# A helical minibinder against a Bacillus 2OG-Fe(II) oxygenase

A glutamate in the middle of a short, acidic stretch of helix was the most distinctive residue of this site on a 2OG-Fe(II) oxygenase from Bacillus. Nearby, strand and loop residues offered nonpolar side chains and accessible backbone. All structures described here were generated by modelling, and the effects on binding were predicted from them rather than measured.

Target sequence: MNAIEKEIVLFDGKNIYQDPYKHISVQKVLSPIHANEILNWLEHTDLFLRRNENNNKSNEFIVKDDNCPKDLSFLVSSKGLKFFKIQLEKLFQITFEDNFILSAVKHEPGDGTSIHSDYANIHERSQNFFTHRFLVYLNRQWSEEDGGMLGLFASKDSSSLIKVISPLHNTGIGIAFGKNSHHAVGKICNGNRYSLVFTLKSMDGCYEEEIQRSI

Starting binder sequence: MTEEEKKEVEFGKLNRRLLAIVNNAMDDLPAVTPEIKKELIQLVQQVYLAETKEELISIGERAVKVLEKVPGAEKTIERVKEVIERLKAIQ

The two are predicted to dock like this:
Amino acid sequence: MNAIEKEIVLFDGKNIYQDPYKHISVQKVLSPIHANEILNWLEHTDLFLRRNENNNKSNEFIVKDDNCPKDLSFLVSSKGLKFFKIQLEKLFQITFEDNFILSAVKHEPGDGTSIHSDYANIHERSQNFFTHRFLVYLNRQWSEEDGGMLGLFASKDSSSLIKVISPLHNTGIGIAFGKNSHHAVGKICNGNRYSLVFTLKSMDGCYEEEIQRSI
Amino acid sequence: MTEEEKKEVEFGKLNRRLLAIVNNAMDDLPAVTPEIKKELIQLVQQVYLAETKEELISIGERAVKVLEKVPGAEKTIERVKEVIERLKAIQ
Repeated sequence: MNAIEKEIVLFDGKNIYQDPYKHISVQKVLSPIHANEILNWLEHTDLFLRRNENNNKSNEFIVKDDNCPKDLSFLVSSKGLKFFKIQLEKLFQITFEDNFILSAVKHEPGDGTSIHSDYANIHERSQNFFTHRFLVYLNRQWSEEDGGMLGLFASKDSSSLIKVISPLHNTGIGIAFGKNSHHAVGKICNGNRYSLVFTLKSMDGCYEEEIQRSI
Repeated sequence: MTEEEKKEVEFGKLNRRLLAIVNNAMDDLPAVTPEIKKELIQLVQQVYLAETKEELISIGERAVKVLEKVPGAEKTIERVKEVIERLKAIQ
């Protein structure tokens, strides 16, 4: 592994949880300097495109070679992407396909999502099918009153909330999707909220819950 | 912003603050038992669904009683009480 990527991509303070479903957390994903540099880029770029679909409002763009600043090239280089993938494979304890999507997301006041699972029925799985997602939160200063916490639900019923995840700067949250991976982003009430989003597919080509195990 | 809009914004801020306080107590307070954790999860659910300041005040008061059972929760209790006082100040 290249020493530069190891100094930038830290993945410190890792935890795995199973309730209400498999999810992971990371207390410090990147070097603080690079997390701040990415946030500064996202705050000033004009690359965001509005997504205004029913109960899912945000601004997004895919991070690519031709739109990424040169001093942030670790986000798009084969070495950097491979290092992210390896860290996520260790944390989720599963192997991912090499091709994953890195996007940037911005939530404005009023934005958020309804409860959803991101589950795709077998007949609806396209070439964009994915099984896992990992987010790196990038926020200059967040307080509870600003909103935008990620809710993890035991069912699609809003009364089934089990925990919330605060979108603290340079922290990470990952979800293994499945039929019951219900979650929602609470409404943003103050300021903008940025994240990097890794969208991954298991090497098995299916959700973890669909992988049969020996009895 | 109208006075009614200001009240709705303040309620929303306090709802979210209380949600975070009760939720974080489950992991931040090492003395939380599995039984207390179940109570805190129920309170998280109630805070999430609360629609009025009266409901949220009542939930906050129950959260204080639950947290009083937890050694080392004094600062968390203080934060909940501050939310309750701010809720009461909304006319």

That glutamate, E145, and its neighbour E144 faced a basic patch on the 91-residue binder. Binder residues R17 and R86 formed salt bridges with E145, R16 hydrogen-bonded to its backbone, and R79 paired with E144. Binder helix 1 also met target V164, while helix 2 lay against target F153 and the stretch from S158 to I162. Each design was made from the best one so far, the incumbent, and compared with it.

1. L19V, in binder helix 1, ranked far worse than the starting design. The leucine had rested against target V164, whereas the valine design could not be placed on the target with confidence. Valine is also nonpolar, but it is shorter and branches next to the backbone, which suits a helix less well. Lost reach or a less stable helix may have been responsible, and L19 was retained.

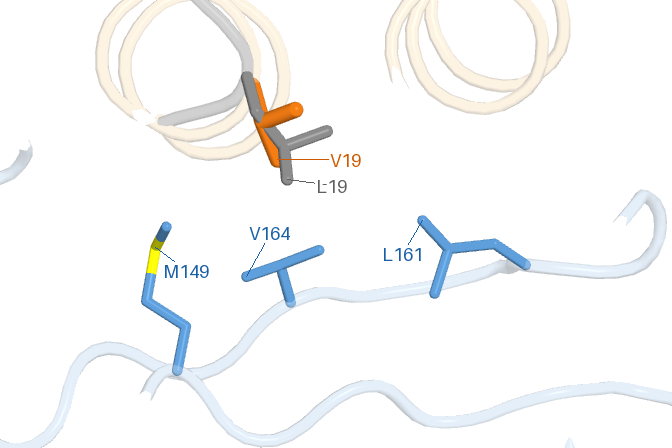
Binder substitution L19V is shown with the old side chain in gray, the new one in orange, and target M149, L161 and V164 in blue. Here and below, any dashes link polar atoms that lie close in one sampled model; the text counts only contacts that most of the models share.

2. With R17N, also in helix 1, predicted affinity decreased sharply. The arginine had lain along target E145 and formed a salt bridge with it. Asparagine is polar, but it is neutral and much shorter, so it probably could not replace either interaction. No reliable binding geometry emerged, and the starting design remained the incumbent.

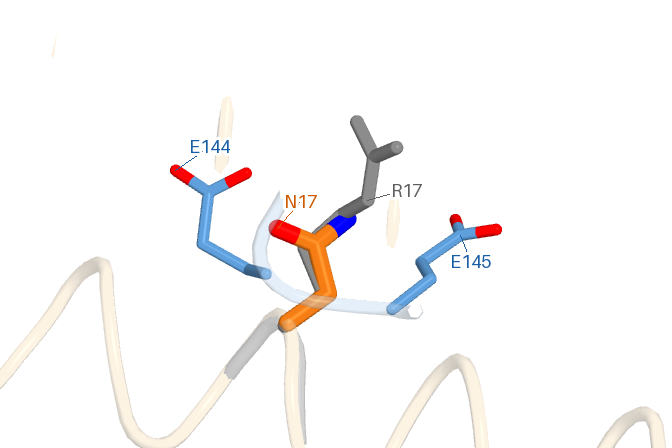
R17N is shown beside target E144 and E145, with the variant laid onto the earlier design's pose.

3. R17W, at the same position, was strongly disfavored by the calculation. Tryptophan offers a broad surface for packing, but it has no positive charge to pair with target E145, and the modelled complex became uncertain. Together with the asparagine result, this suggested that bulk alone could not stand in for the charged, flexible arginine. The substitution was discarded.

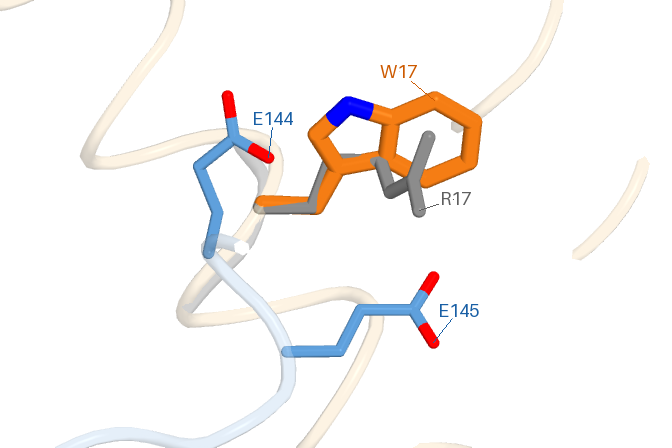
The R17W variant is superimposed on the earlier design's pose, next to target E144 and E145.

4. The design carrying R79H, in helix 4, ranked far below the incumbent. Binder R79 had formed a salt bridge with target E144, and without it the binder had no dependable placement. Histidine is shorter than arginine and mostly uncharged at neutral pH, so loss of the ion pair was the likely cause. R79 stayed.

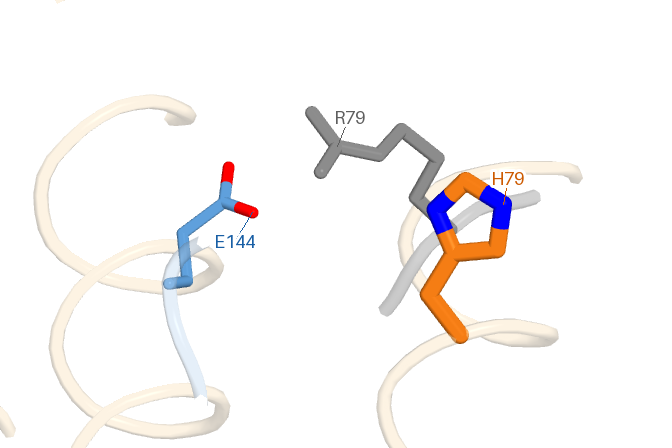
Binder substitution R79H is shown with target E144.

5. N23L, in helix 1, brought a large decrease in predicted affinity. The asparagine had both touched target V164 and hydrogen-bonded to its backbone. Leucine is of similar size and might seem a natural neighbour for valine, but its side chain cannot form hydrogen bonds. The design gave no convincing complex, perhaps because it left a polar backbone group without a partner, and it was set aside.

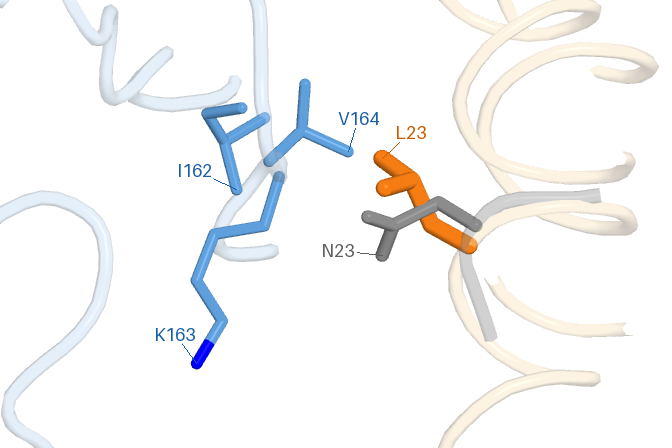
N23L is shown on the earlier design's pose, with target I162, K163 and V164.

6. Y48F, in helix 2, was heavily disfavored by the calculation. The tyrosine had nestled against target F153, S158 and L161. Phenylalanine keeps the ring and lacks only the hydroxyl, yet the position of the binder became unreliable. No hydrogen bond to the target had been identified for that hydroxyl, so the contacts did not explain the size of the effect. Y48 was kept.

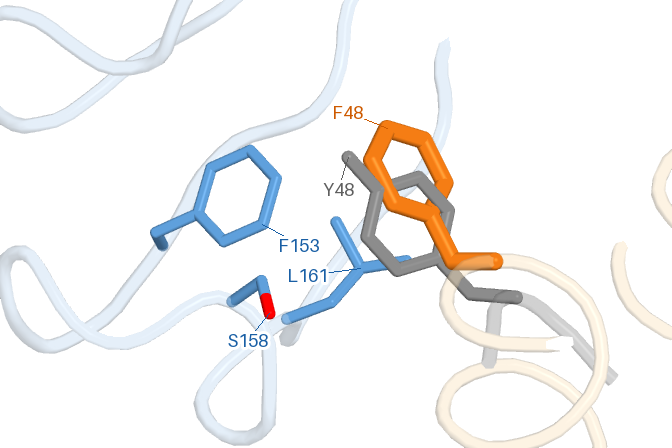
Y48F is shown among target F153, S158 and L161.

7. With Q42E, in helix 2, the design ranked far better than the incumbent. Neither the glutamine nor the glutamate kept any regular contact with the target, so the interface offered no direct explanation. The substitution added a negative charge with little change of shape and may have acted within the binder, close to the interface residues I41 and Q45. This design became the incumbent, and E42 was carried forward.

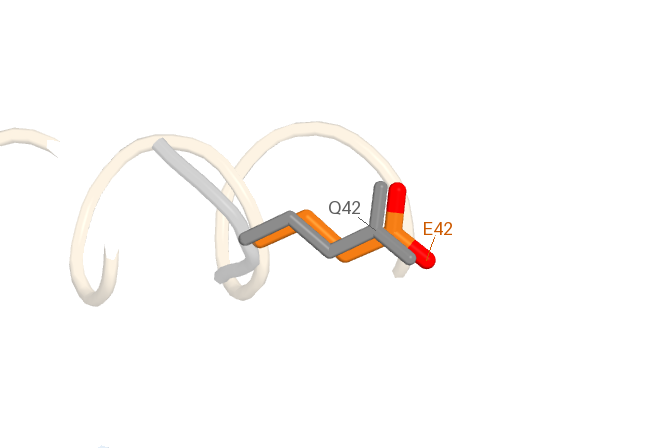
Q42E is shown on the binder, with no target residue close enough to be drawn.

8. E8K, near the start of helix 1, increased predicted affinity. This position had no lasting contact with the target before or after the charge reversal. A more positive binder might have suited the acidic patch around target E144 and E145 at long range, but the contacts gave no evidence for this, and Q42E had been favored while shifting the charge the other way. The new incumbent carried both K8 and E42.

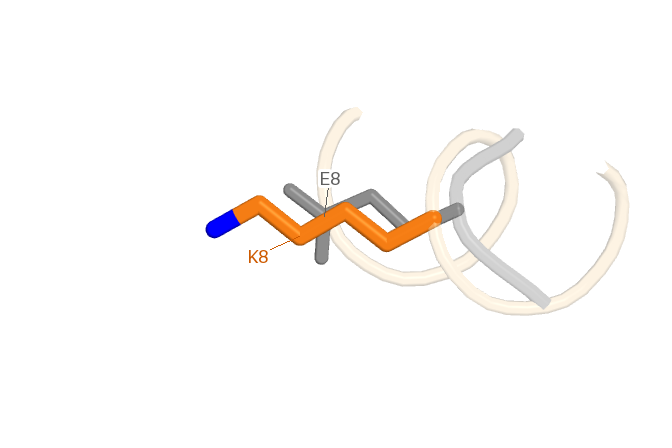
E8K is shown in close-up, with no target residue near enough to appear.

9. R86I, in helix 4, ranked far worse than this incumbent. Binder R86 had been paired with target E145 in a salt bridge, and the isoleucine design had no well-defined bound arrangement. A short hydrocarbon side chain cannot compensate a carboxylate, and the other basic residues around E145 apparently did not make up the difference. The arginine was retained.

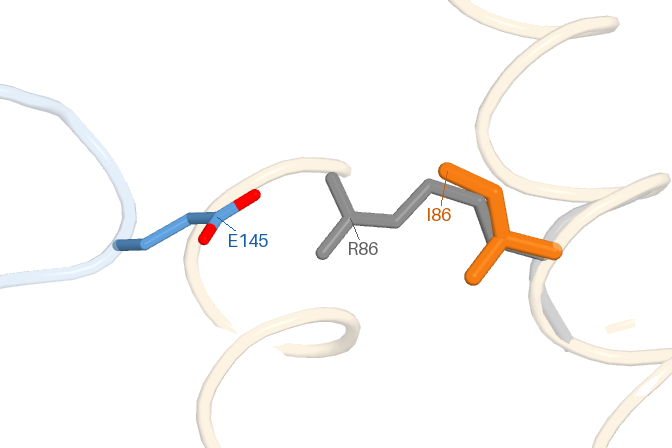
The R86I variant is laid onto the earlier design's pose, beside target E145.

10. R17A, in helix 1, caused a steep decrease in predicted affinity and was not adopted. In the incumbent, R17 now formed salt bridges with both target E144 and E145 while still lying against E145. Cutting it back to a methyl group left no trustworthy model of the complex. Because alanine suits helices well, the result pointed to the missing side-chain interactions more than to a disturbed helix.

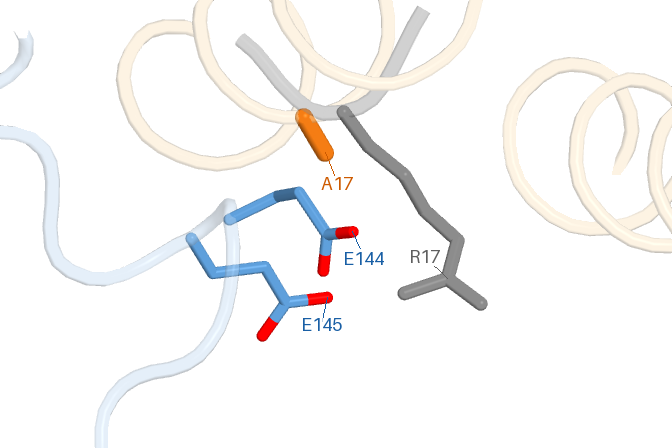
R17A is shown opposite target E144 and E145.

11. A89K, near the end of helix 4, left the ranking essentially unchanged. Neither alanine nor lysine engaged the target consistently, although the position lay about one helical turn from binder R86. An extra positive charge thus seemed to bring no automatic benefit, even near the basic patch. The incumbent kept A89.

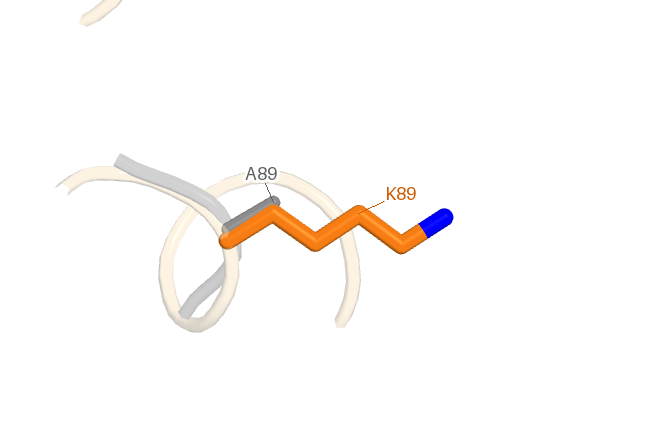
A89K is shown on the binder, with no target residue within drawing distance.

12. I21M, in helix 1, was strongly disfavored by the calculation. The isoleucine had made no persistent contact with the target, yet the methionine design could not be positioned reliably. The contacts therefore did not account for the result. One possibility was that the branched isoleucine supported the packing of the binder's own helices in a way that flexible methionine could not. I21 remained.

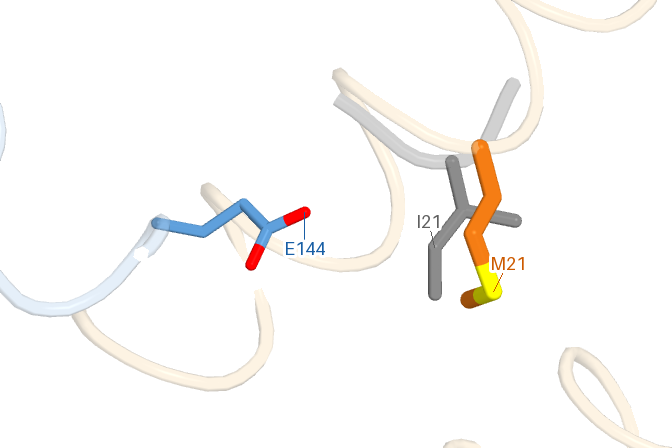
Binder substitution I21M is shown with target E144.

13. The N23D design ranked far worse and was dropped. In the incumbent, this helix 1 asparagine touched target K163 and V164 and hydrogen-bonded to the V164 backbone. Aspartate has nearly the same shape and could in principle have paired with K163, but no credible complex resulted. Its charged side chain can accept hydrogen bonds but cannot donate them. Taken with N23L, this suggested that the target backbone needed a donor here.

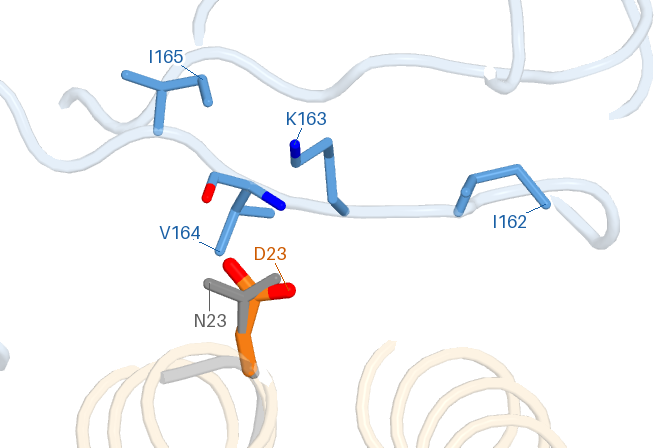
N23D is superimposed on the earlier design's pose, alongside target I162, K163, V164 and I165.

14. With R17Q, in helix 1, predicted affinity decreased greatly. Glutamine preserves part of the length and hydrogen-bonding ability of arginine, but it cannot form salt bridges with target E144 and E145, and the binding mode became uncertain. Asparagine, tryptophan, alanine and glutamine differ widely in size and polarity, so their shared lack of positive charge was the simplest explanation. The incumbent kept R17.

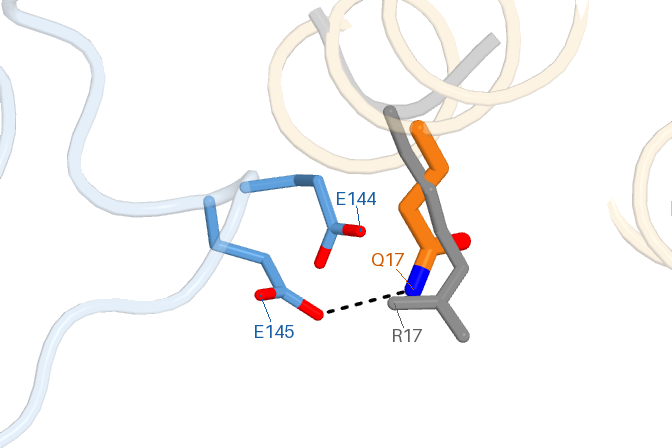
R17Q is shown facing target E144 and E145.

15. I41M, in helix 2, ranked far below the incumbent. Binder I41 had sat against target I162, a meeting of branched hydrocarbon side chains. Methionine is similar in volume and also nonpolar, but the design found no secure placement. The fit may have depended on the compact shape of isoleucine as well as on its nonpolar character, and I41 was preserved.

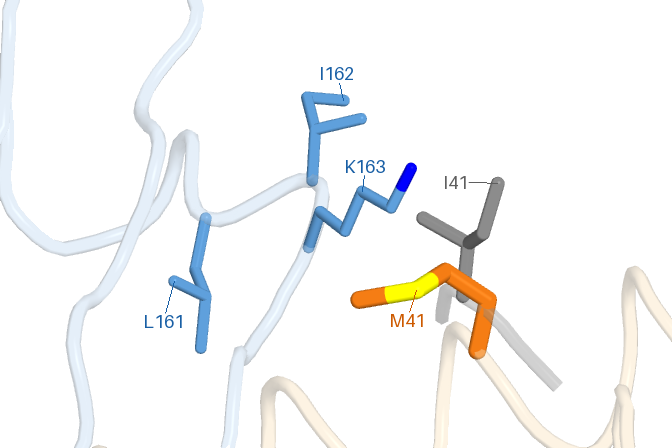
I41M is shown beside target L161, I162 and K163.

16. N23S, in helix 1, was favored by the calculation and gave the new incumbent. Serine kept the hydrogen bond to the backbone of target V164, although it gave up the asparagine's packing against K163 and V164. Farther along the binder, M26 now touched target K163, while D27 met target Y17 and formed a salt bridge with K163. Binder R16 no longer packed against target E145, nor binder L49 against target S158. The smaller side chain, still able to donate a hydrogen bond, may have let the helix settle into a position where the gains outweighed the losses.

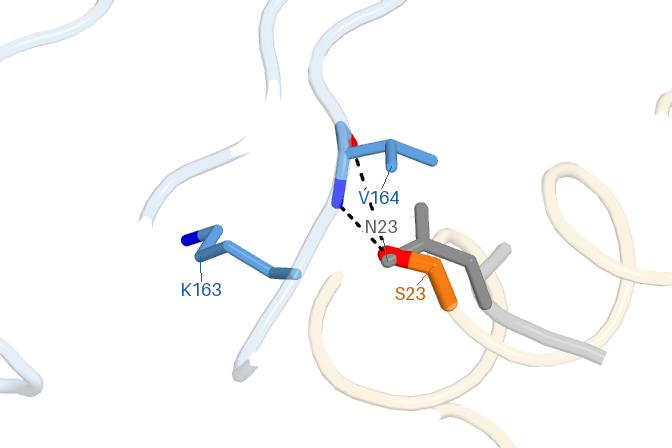
N23S is shown with target K163 and V164.

The best design overall was design 16, which combined E8K, N23S and Q42E. It ranked far better than the starting design, and its interface was predicted with confidence.

Final binder sequence: MTEEEKKKVEFGKLNRRLLAIVSNAMDDLPAVTPEIKKELIELVQQVYLAETKEELISIGERAVKVLEKVPGAEKTIERVKEVIERLKAIQ

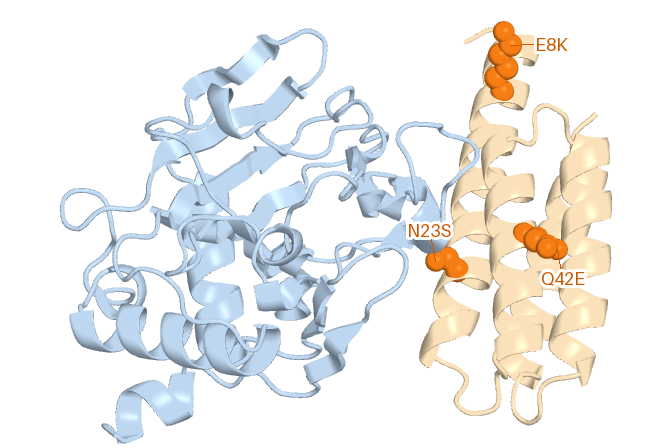
The whole final complex is shown with the target in pale blue, the binder in pale orange, and the side chains changed by E8K, N23S and Q42E as orange spheres.

At the acidic patch, the predictions favored long, positively charged binder side chains: R17 and R86 paired with target E145, and R79 with E144. Every replacement tried for these arginines was strongly disfavored. Binder K13 and R16 also met E145, and A20 lay against target E144 and M149, although these positions were not varied.

On the nonpolar surface, the predictions favored specific shapes: binder L19 against target L161 and V164, I41 against I162, and Y48 against F153, S158 and L161. The untested binder residues V44, Q45 and L49 completed the contact with the target loop. At binder position 23, a small hydrogen-bond donor facing the V164 backbone was preferred, with serine ranking above asparagine and accompanied by new contacts from M26 and D27. Away from direct contact, binder K8, E42 and the original I21 were favored for reasons that remained unresolved.

By these predictions, the changes to avoid were neutralizing the salt-bridging arginines, placing a nonpolar or acidic side chain at position 23, and treating conservative substitutions at L19, I21, I41 or Y48 as harmless.